Interface mutations in a nanobody modelled against a DUF2019 domain protein

The starting design is a 126-residue nanobody (VHH) that sits on a mostly helical surface of its target, a DUF2019 domain-containing protein from Cohnella faecalis, using CDR2 and CDR3.

Target sequence: MRVIGADTLELVQKQINDFIDAAIQHGECTEIGNSKLGNKFYKKIMMSSEVIKSSEKGKEVFLELMKHPNISVRLWSASFAYQNNPIEAEQVLQDIIGIKKSLVSFTAEITLNELKSGRLLM

Starting nanobody: QVQLQESGGGLVMTGGSLRLSCAVSGRTSDLKEMAWFRQAPGKEREFVSGMVLSNGKTYSADSVKDRFTISRDKTKNTVYLQMNSLKPEDTAVYYCAASTELNIFQPFFLDNFSYWGQGTQVTVSS

Predicted complex (target, then binder):
């Protein structure tokens, strides 16, 4: 059941904002090894992504977020965009892998391998 | 069931090297990740170096990045930690750990690992 109009757009925009914030914080938690807080933000990312995916422009949202300045936001957005836009999403993940050696860039490498093999579906 | 047994710890002088071994037995075909952690007295257990078994990709914590290398010998079901240029702050009990899950978005988080060895002491003296 969906509500059409301004309320629906505000709900989706809130979820986009929540996704961005949670992805940023998840990336920070990953780099410092804060597993409990990192898992909290992982769950928030997954919850917000479900709302975004079911929205009318959800595919466009993830494509746009692949250009975000934050490396973790790009990682997550490319992961969600891969099934529908594999060439562009792979390029984003490869760019992340090449920027610097960190746990987030390591995650991007593993994510790409699993997406290409079909073992990971987002 | 998976069982892990560390060996190779001991006393070494600053600047020295050690190679730790982790013998892996039991149902090894289900393993997806392995890692070394360490715990110094009064401190929390911390990540040292890890490997994703399906592709052999490895990552080491910044504190040991250019000094410690994880490797695997599949024929011996053994994982190693080569430790070079040892410093007194590397003194700790070192643990081998394994997971049957690939935790893509929680890379080497402590809570991922269900199987642990008993630990081996490494002491680095001046």
């Amino acid at each position: 059941m969906r509500v059409i109009g301004a309320d629906t757009l505000e709900l989706v925009q809130k979820q986009i904002n929540d996704f961005i914030d949670a992805a940023i914080q998840h990336g920070e938690c990953t780099e410092i090894g804060n597993s409990k807080l990192g898992n909290k933000f992982y769950k928030k990312i997954m919850m917000s992504s479900e709302v975004i995916k079911s929205s009318e422009k959800g595919k466009e949202v993830f494509l746009e977020l692949m250009k975000h300045p934050n490396i973790s936001v790009r990682l997550w957005s490319a992961s969600f965009a891969y099934q529908n836009n594999p060439i562009e999403a792979e390029q984003v993940l490869q760019d992340i892998i090449g920027i610097k050696k960190s746990l987030v860039s390591f995650t991007a490498e593993i994510t790409l391998n699993e997406l290409k093999s079909g073992r990971l579906l987002m | 069931q998976v069982q892990l047994q560390e060996s190779g710890g001991g006393l070494v002088m600053t600047g020295g090297s050690l190679r730790l071994s982790c013998a892996v037995s039991g149902r090894t075909s289900d393993l997806k990740e392995m890692a070394w952690f360490r715990q110094a007295p009064g401190k929390e257990r911390e990540f040292v170096s890890g490997m994703v078994l399906s592709n052999g990709k490895t990552y080491s914590a910044d504190s040991v990045k250019d000094r410690f290398t994880i490797s695997r010998d599949k024929t011996k079901n053994t994982v190693y930690l080569q430790m070079n240029s040892l410093k007194p702050e590397d003194t700790a009990v070192y643990y081998c750990a394994a997971s049957t899950e690939l935790n893509i978005f929680q890379p080497f988080f402590l809570d991922n690992f269900s199987y642990w060895g008993q630990g081996t002491q490494v002491t680095v003296s001046s």

Numbering is sequential along each chain, without an antibody scheme. All structures and binding changes are computed, not measured, and reflect how a prediction rates each variant's interface.

From CDR2, V52, K57 and Y59 cover the target surface from S102 to I110, and K57 forms a salt bridge with target E109. From CDR3, L102 and I104 lie against target I110 and E114. Binder F105 nestles among target Y42, W76, T107 and M122, its backbone hydrogen-bonded to target H26. Binder P107 meets target T30 and L103, F108 rests on target F106, and F109 lies across target T30, S35 and N39. Each variant is built on, and compared with, the incumbent, the best design so far. Mutations always refer to the nanobody.

S54->R, in CDR2, is predicted to stabilize the complex. Serine has no persistent contact here, whereas arginine reaches target E114 to form a salt bridge and lies against target R119. The ion pair and added packing appear to outweigh the nearby positive charge of R119. This variant becomes the incumbent.

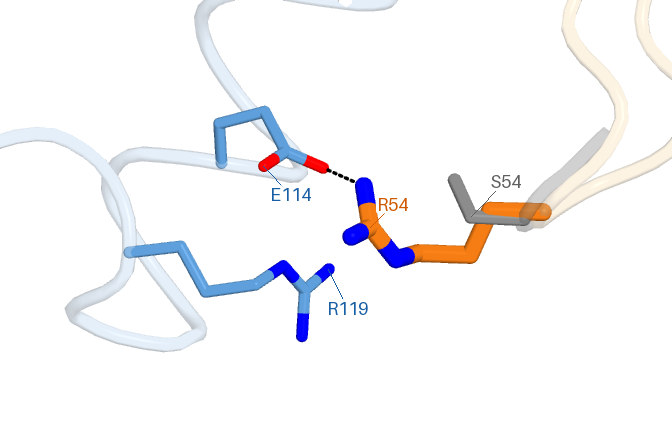
S54->R with target E114 and R119, showing the old side chain in gray, the new one in orange and target residues in blue. Dashes in these pictures mark polar contacts in a single prediction; a bond that most other predictions lack is treated as absent in the text.

Q106->M + F109->Y, both in CDR3, is computed to be unfavorable. Methionine keeps the glutamine's contact with target Y42, and tyrosine retains the ring's packing while adding hydrogen bonds to target H26 and T30. However, binder F105 loses target L75 and T107, and binder K57 loses target I110. The new polar contacts may come at the expense of neighboring packing, though neither mutation is isolated.

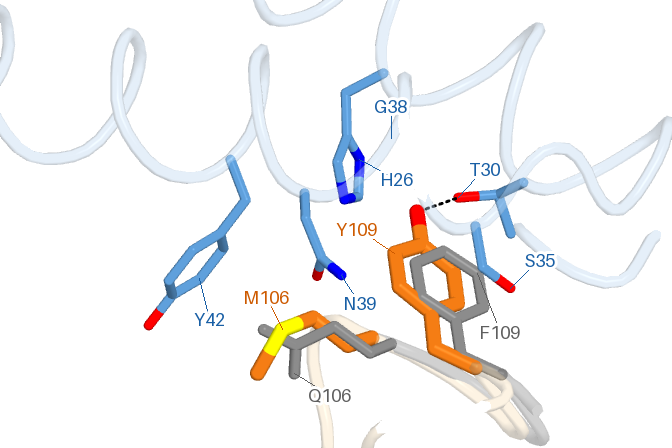
Q106->M + F109->Y with target H26, T30, S35, G38, N39 and Y42.

F108->Y, in CDR3, leaves the ranking essentially unchanged. Either ring rests on target F106, and the hydroxyl finds no partner. Binder D111 and N112 gain hydrogen bonds to target S35 and N39, while binder V52 and L102 lose nonpolar contacts, perhaps an even exchange. The incumbent keeps phenylalanine.

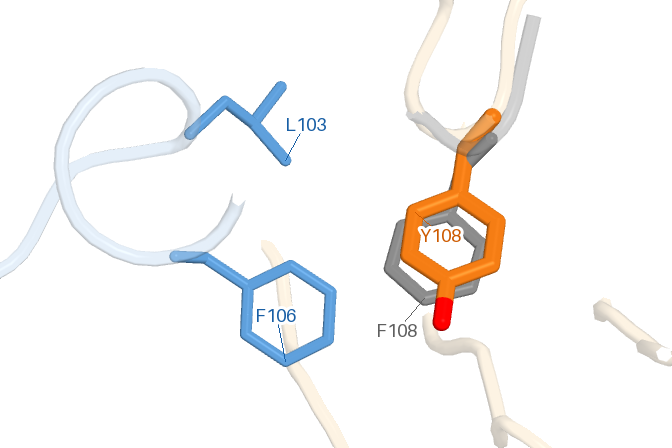
F108->Y with target L103 and F106.

With Y59->M + Q106->H, the modelled interface deteriorates. Methionine covers target S102, L103 and F106 as tyrosine does and also reaches K101, while histidine stays on target Y42 and hydrogen-bonds to N39. Elsewhere, binder F105 parts from target L75, and binder F109 from N39. A flexible chain may replace a flat ring poorly at position 59, but the cost cannot be assigned to either mutation.

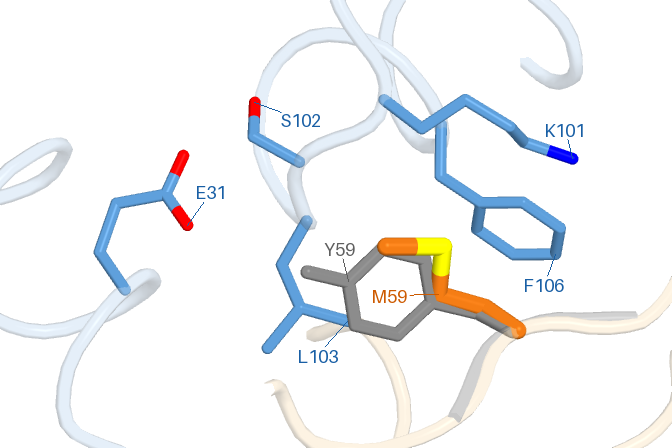
Y59->M with target K101, S102, L103 and F106.

R54->S + P107->R is predicted to be severely damaging. The reversion removes the salt bridge with target E114. In CDR3, arginine abandons the proline's place against target T30 and L103 for I110, the pose shifts, and binder V52 and K57 come off target F106. Serine is already the lower-ranked choice at 54, and a long, charged residue at 107 plausibly compounds the loss.

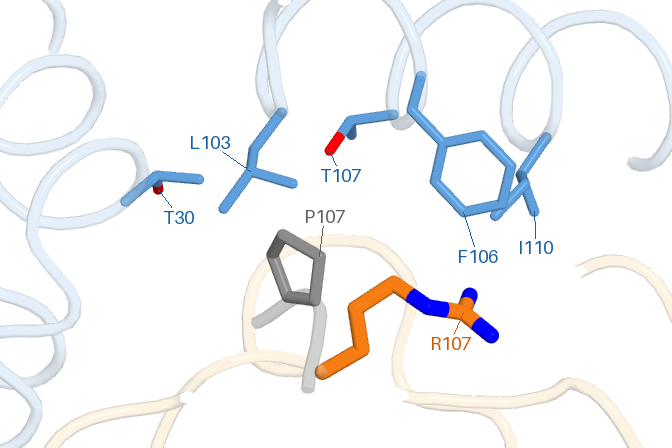
P107->R with target T30, L103, F106, T107 and I110.

Y59->W + P107->F ranks far lower. Tryptophan keeps the tyrosine's partners and adds target K101. Phenylalanine moves onto target F106, leaving T30 and L103 to binder F108, while binder V52, L102 and I104 give up nonpolar contacts. Two enlarged side chains near target F106 may crowd the interface.

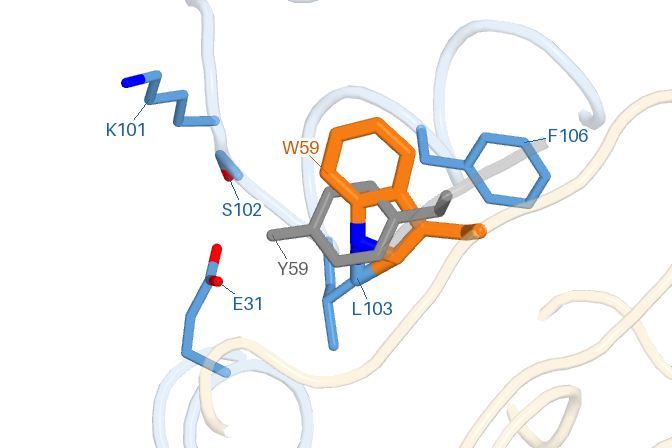
Y59->W with target K101, S102, L103 and F106.

Q106->L is predicted to be tolerated, with no clear gain, and is not adopted. Leucine lies on target Y42 as glutamine does and picks up target N39, which binder F109 relinquishes. The amide therefore seems dispensable.

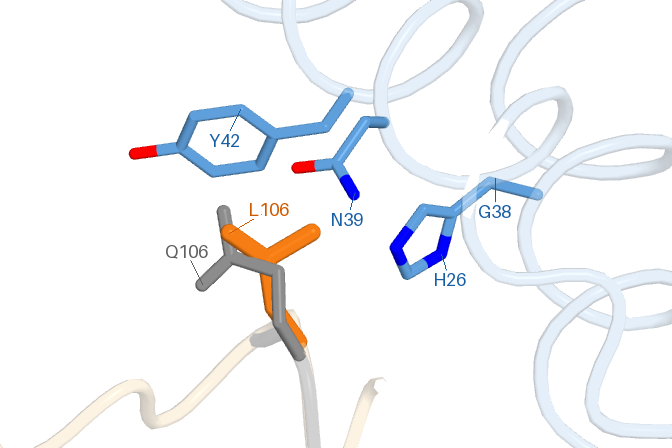
Q106->L with target H26, G38, N39 and Y42.

F109->L is predicted to destabilize the complex. Phenylalanine spans target T30, S35, G38 and N39, but leucine reaches only G33 and S35. Binder Q106 moves toward target H26 and T30, and the backbone hydrogen bond from binder F105 to H26 disappears. The broad ring probably both covers this patch of small and polar residues and helps position CDR3.

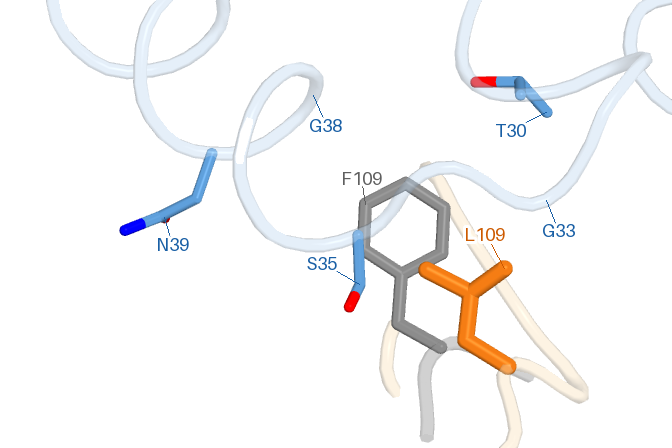
F109->L with target T30, G33, S35, G38 and N39.

L102->I, in CDR3, ranks lower. Leucine sits firmly against target I110 and E114, whereas isoleucine only grazes them, and a new hydrogen bond from binder D111 to target S35 does not compensate. The two side chains are isomers, so shape is the likely cause: isoleucine branches closer to the backbone and carries less bulk at its tip.

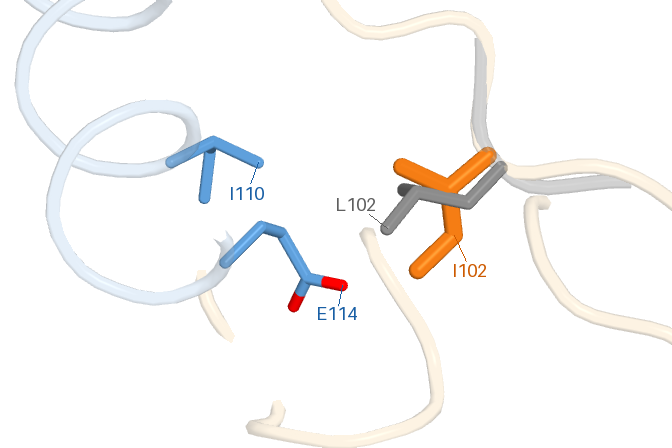
L102->I with target I110 and E114.

N55->Q + P107->I makes no appreciable difference to the modelled interface. In CDR2, asparagine only brushes target I110 and N113, while the longer glutamine packs against both and hydrogen-bonds to N113, E114 and the I110 backbone. Isoleucine trades the proline's contacts for target F106, and binder L102 and I104 lose some packing. A gain at 55 may offset a loss at 107, or both may be neutral. The incumbent stands.

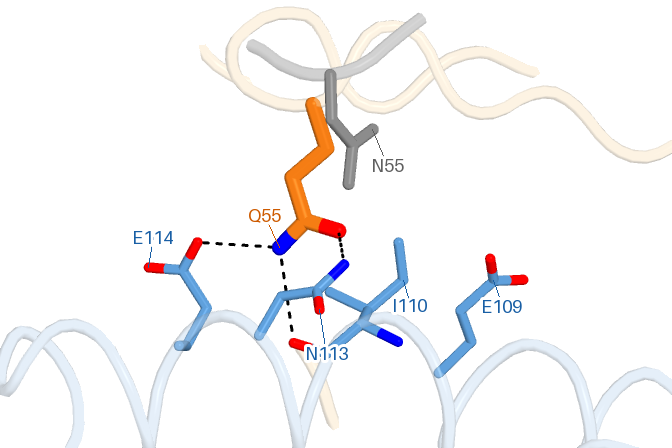
N55->Q with target E109, I110, N113 and E114.

R54->K is computed to be unfavorable. Lysine preserves the salt bridge with target E114 and remains near the like charge of R119, but no longer packs against that residue. Binder K57 also loses packing on target E109 and I110. Charge alone seems insufficient, and arginine's flat guanidinium group may supply contact that an amine cannot.

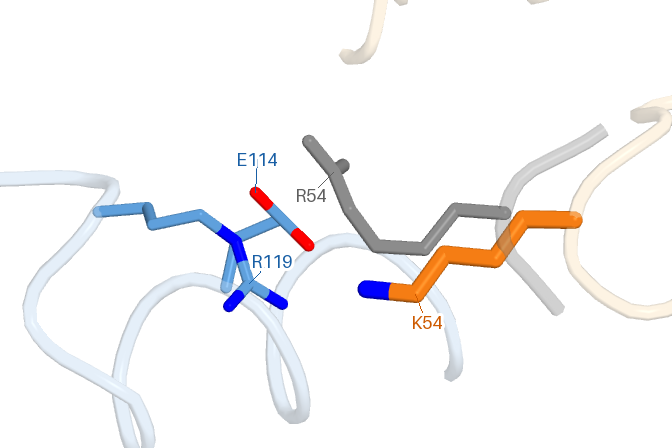
R54->K with target E114 and R119.

For F108->Y + D111->P, the modelled interface deteriorates sharply. Tyrosine stays on target F106, and proline packs against target S35, which aspartate only skims. Binder V52 loses target F106, and binder F105 loses target L75. Since F108->Y alone is neutral, suspicion falls on the proline or the combination. These modest contact changes do not explain so large a drop, although proline could restrict the CDR3 backbone.

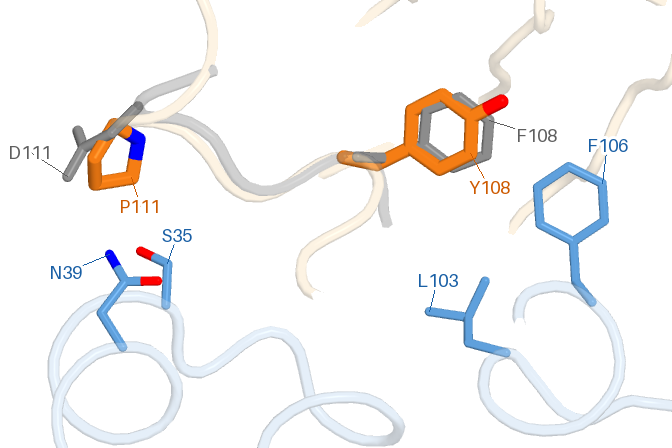
F108->Y + D111->P with target S35, N39, L103 and F106.

F105->I + F109->L is predicted to destabilize the complex greatly. The nanobody can no longer be placed reliably, so no new contacts can be described. In the incumbent, F105 fills a site formed by target Y42, L75, W76, S79, T107, T111 and M122. F109->L alone costs less, suggesting that the smaller isoleucine also removes a central anchor.

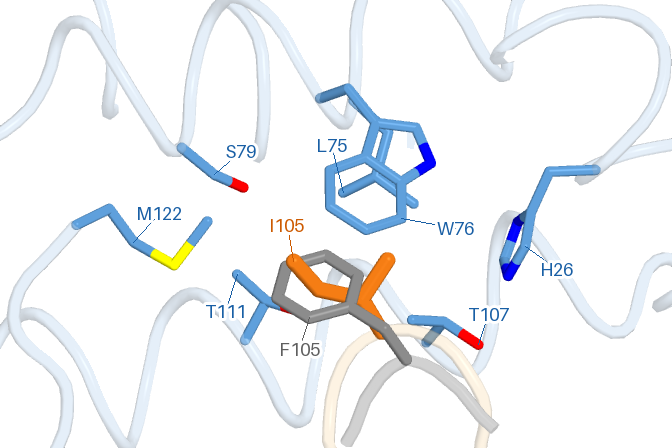
F105->I with target H26, L75, W76, S79, T107, T111 and M122.

F108->Y + F109->L ranks much lower. Tyrosine now makes only glancing contact with target S35, L103 and F106, leucine retains just S35, and binder P107 lifts off target T30 and L103. The pair fares worse than either mutation alone, so tolerance of tyrosine at 108 may depend on the neighboring ring holding the loop.

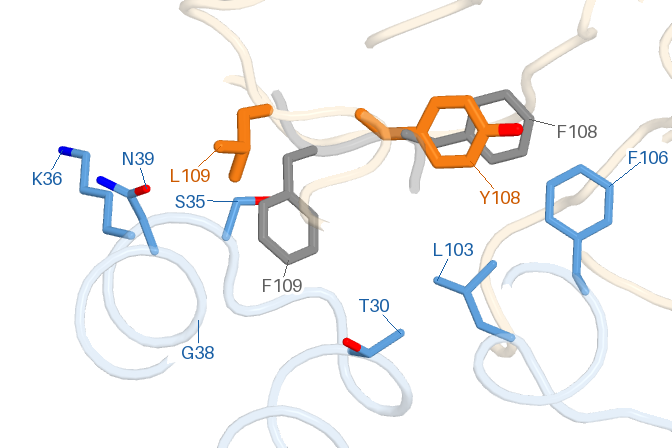
F108->Y + F109->L with target T30, S35, G38, N39, L103 and F106.

N55->Y + L110->K is predicted to be advantageous. Where asparagine makes little contact, tyrosine lies across target I110, N113 and E114 and hydrogen-bonds to E114 and R119. Position 110, in CDR3, stays at the fringe of target S35 with either side chain, but adjacent binder D111 gains hydrogen bonds to S35 and the target K36 backbone. The contacts point toward the tyrosine, though lysine could help indirectly and the two are not separated. Both mutations are carried forward.

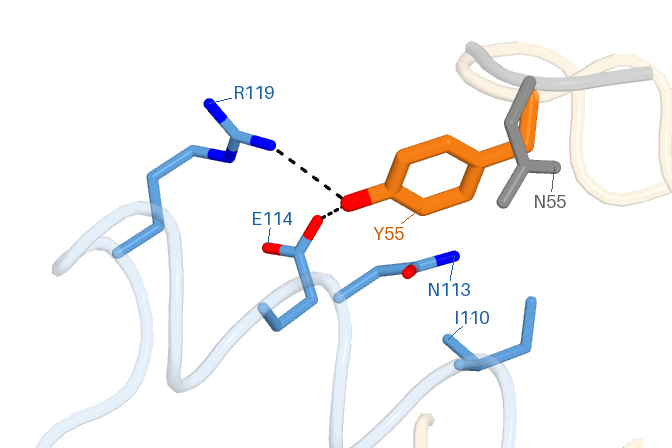
N55->Y with target I110, N113, E114 and R119.

The best design overall is thus S54->R + N55->Y + L110->K, which ranks above the start and has a confidently predicted interface.

Final nanobody: QVQLQESGGGLVMTGGSLRLSCAVSGRTSDLKEMAWFRQAPGKEREFVSGMVLRYGKTYSADSVKDRFTISRDKTKNTVYLQMNSLKPEDTAVYYCAASTELNIFQPFFKDNFSYWGQGTQVTVSS

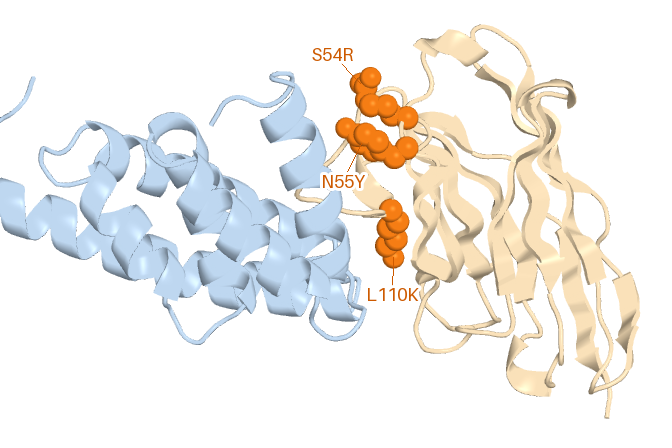
The final complex, with the target in pale blue, the nanobody in pale orange and side chains differing from the start as orange spheres.

For this target, the predictions favor an aromatic CDR3 core, with binder F105 in the site around target W76 and binder F109 across target T30 to N39. Leucine suits binder position 102, against target I110. In CDR2, they favor arginine at 54, pairing with target E114 and packing on R119, and probably tyrosine at 55, which offers both a ring and hydrogen bonding. Binder V52, K57, Y59 and I104 complete the cover over target F106 and I110, although their individual contributions are not isolated. Leucine at 106 or tyrosine at 108 is tolerated singly. The predictions disfavor leucine at 109, isoleucine at 102 and lysine at 54, and, on the weaker evidence of paired mutations, loss of the ring at 105, arginine or phenylalanine at 107, replacement of Y59 and proline at 111.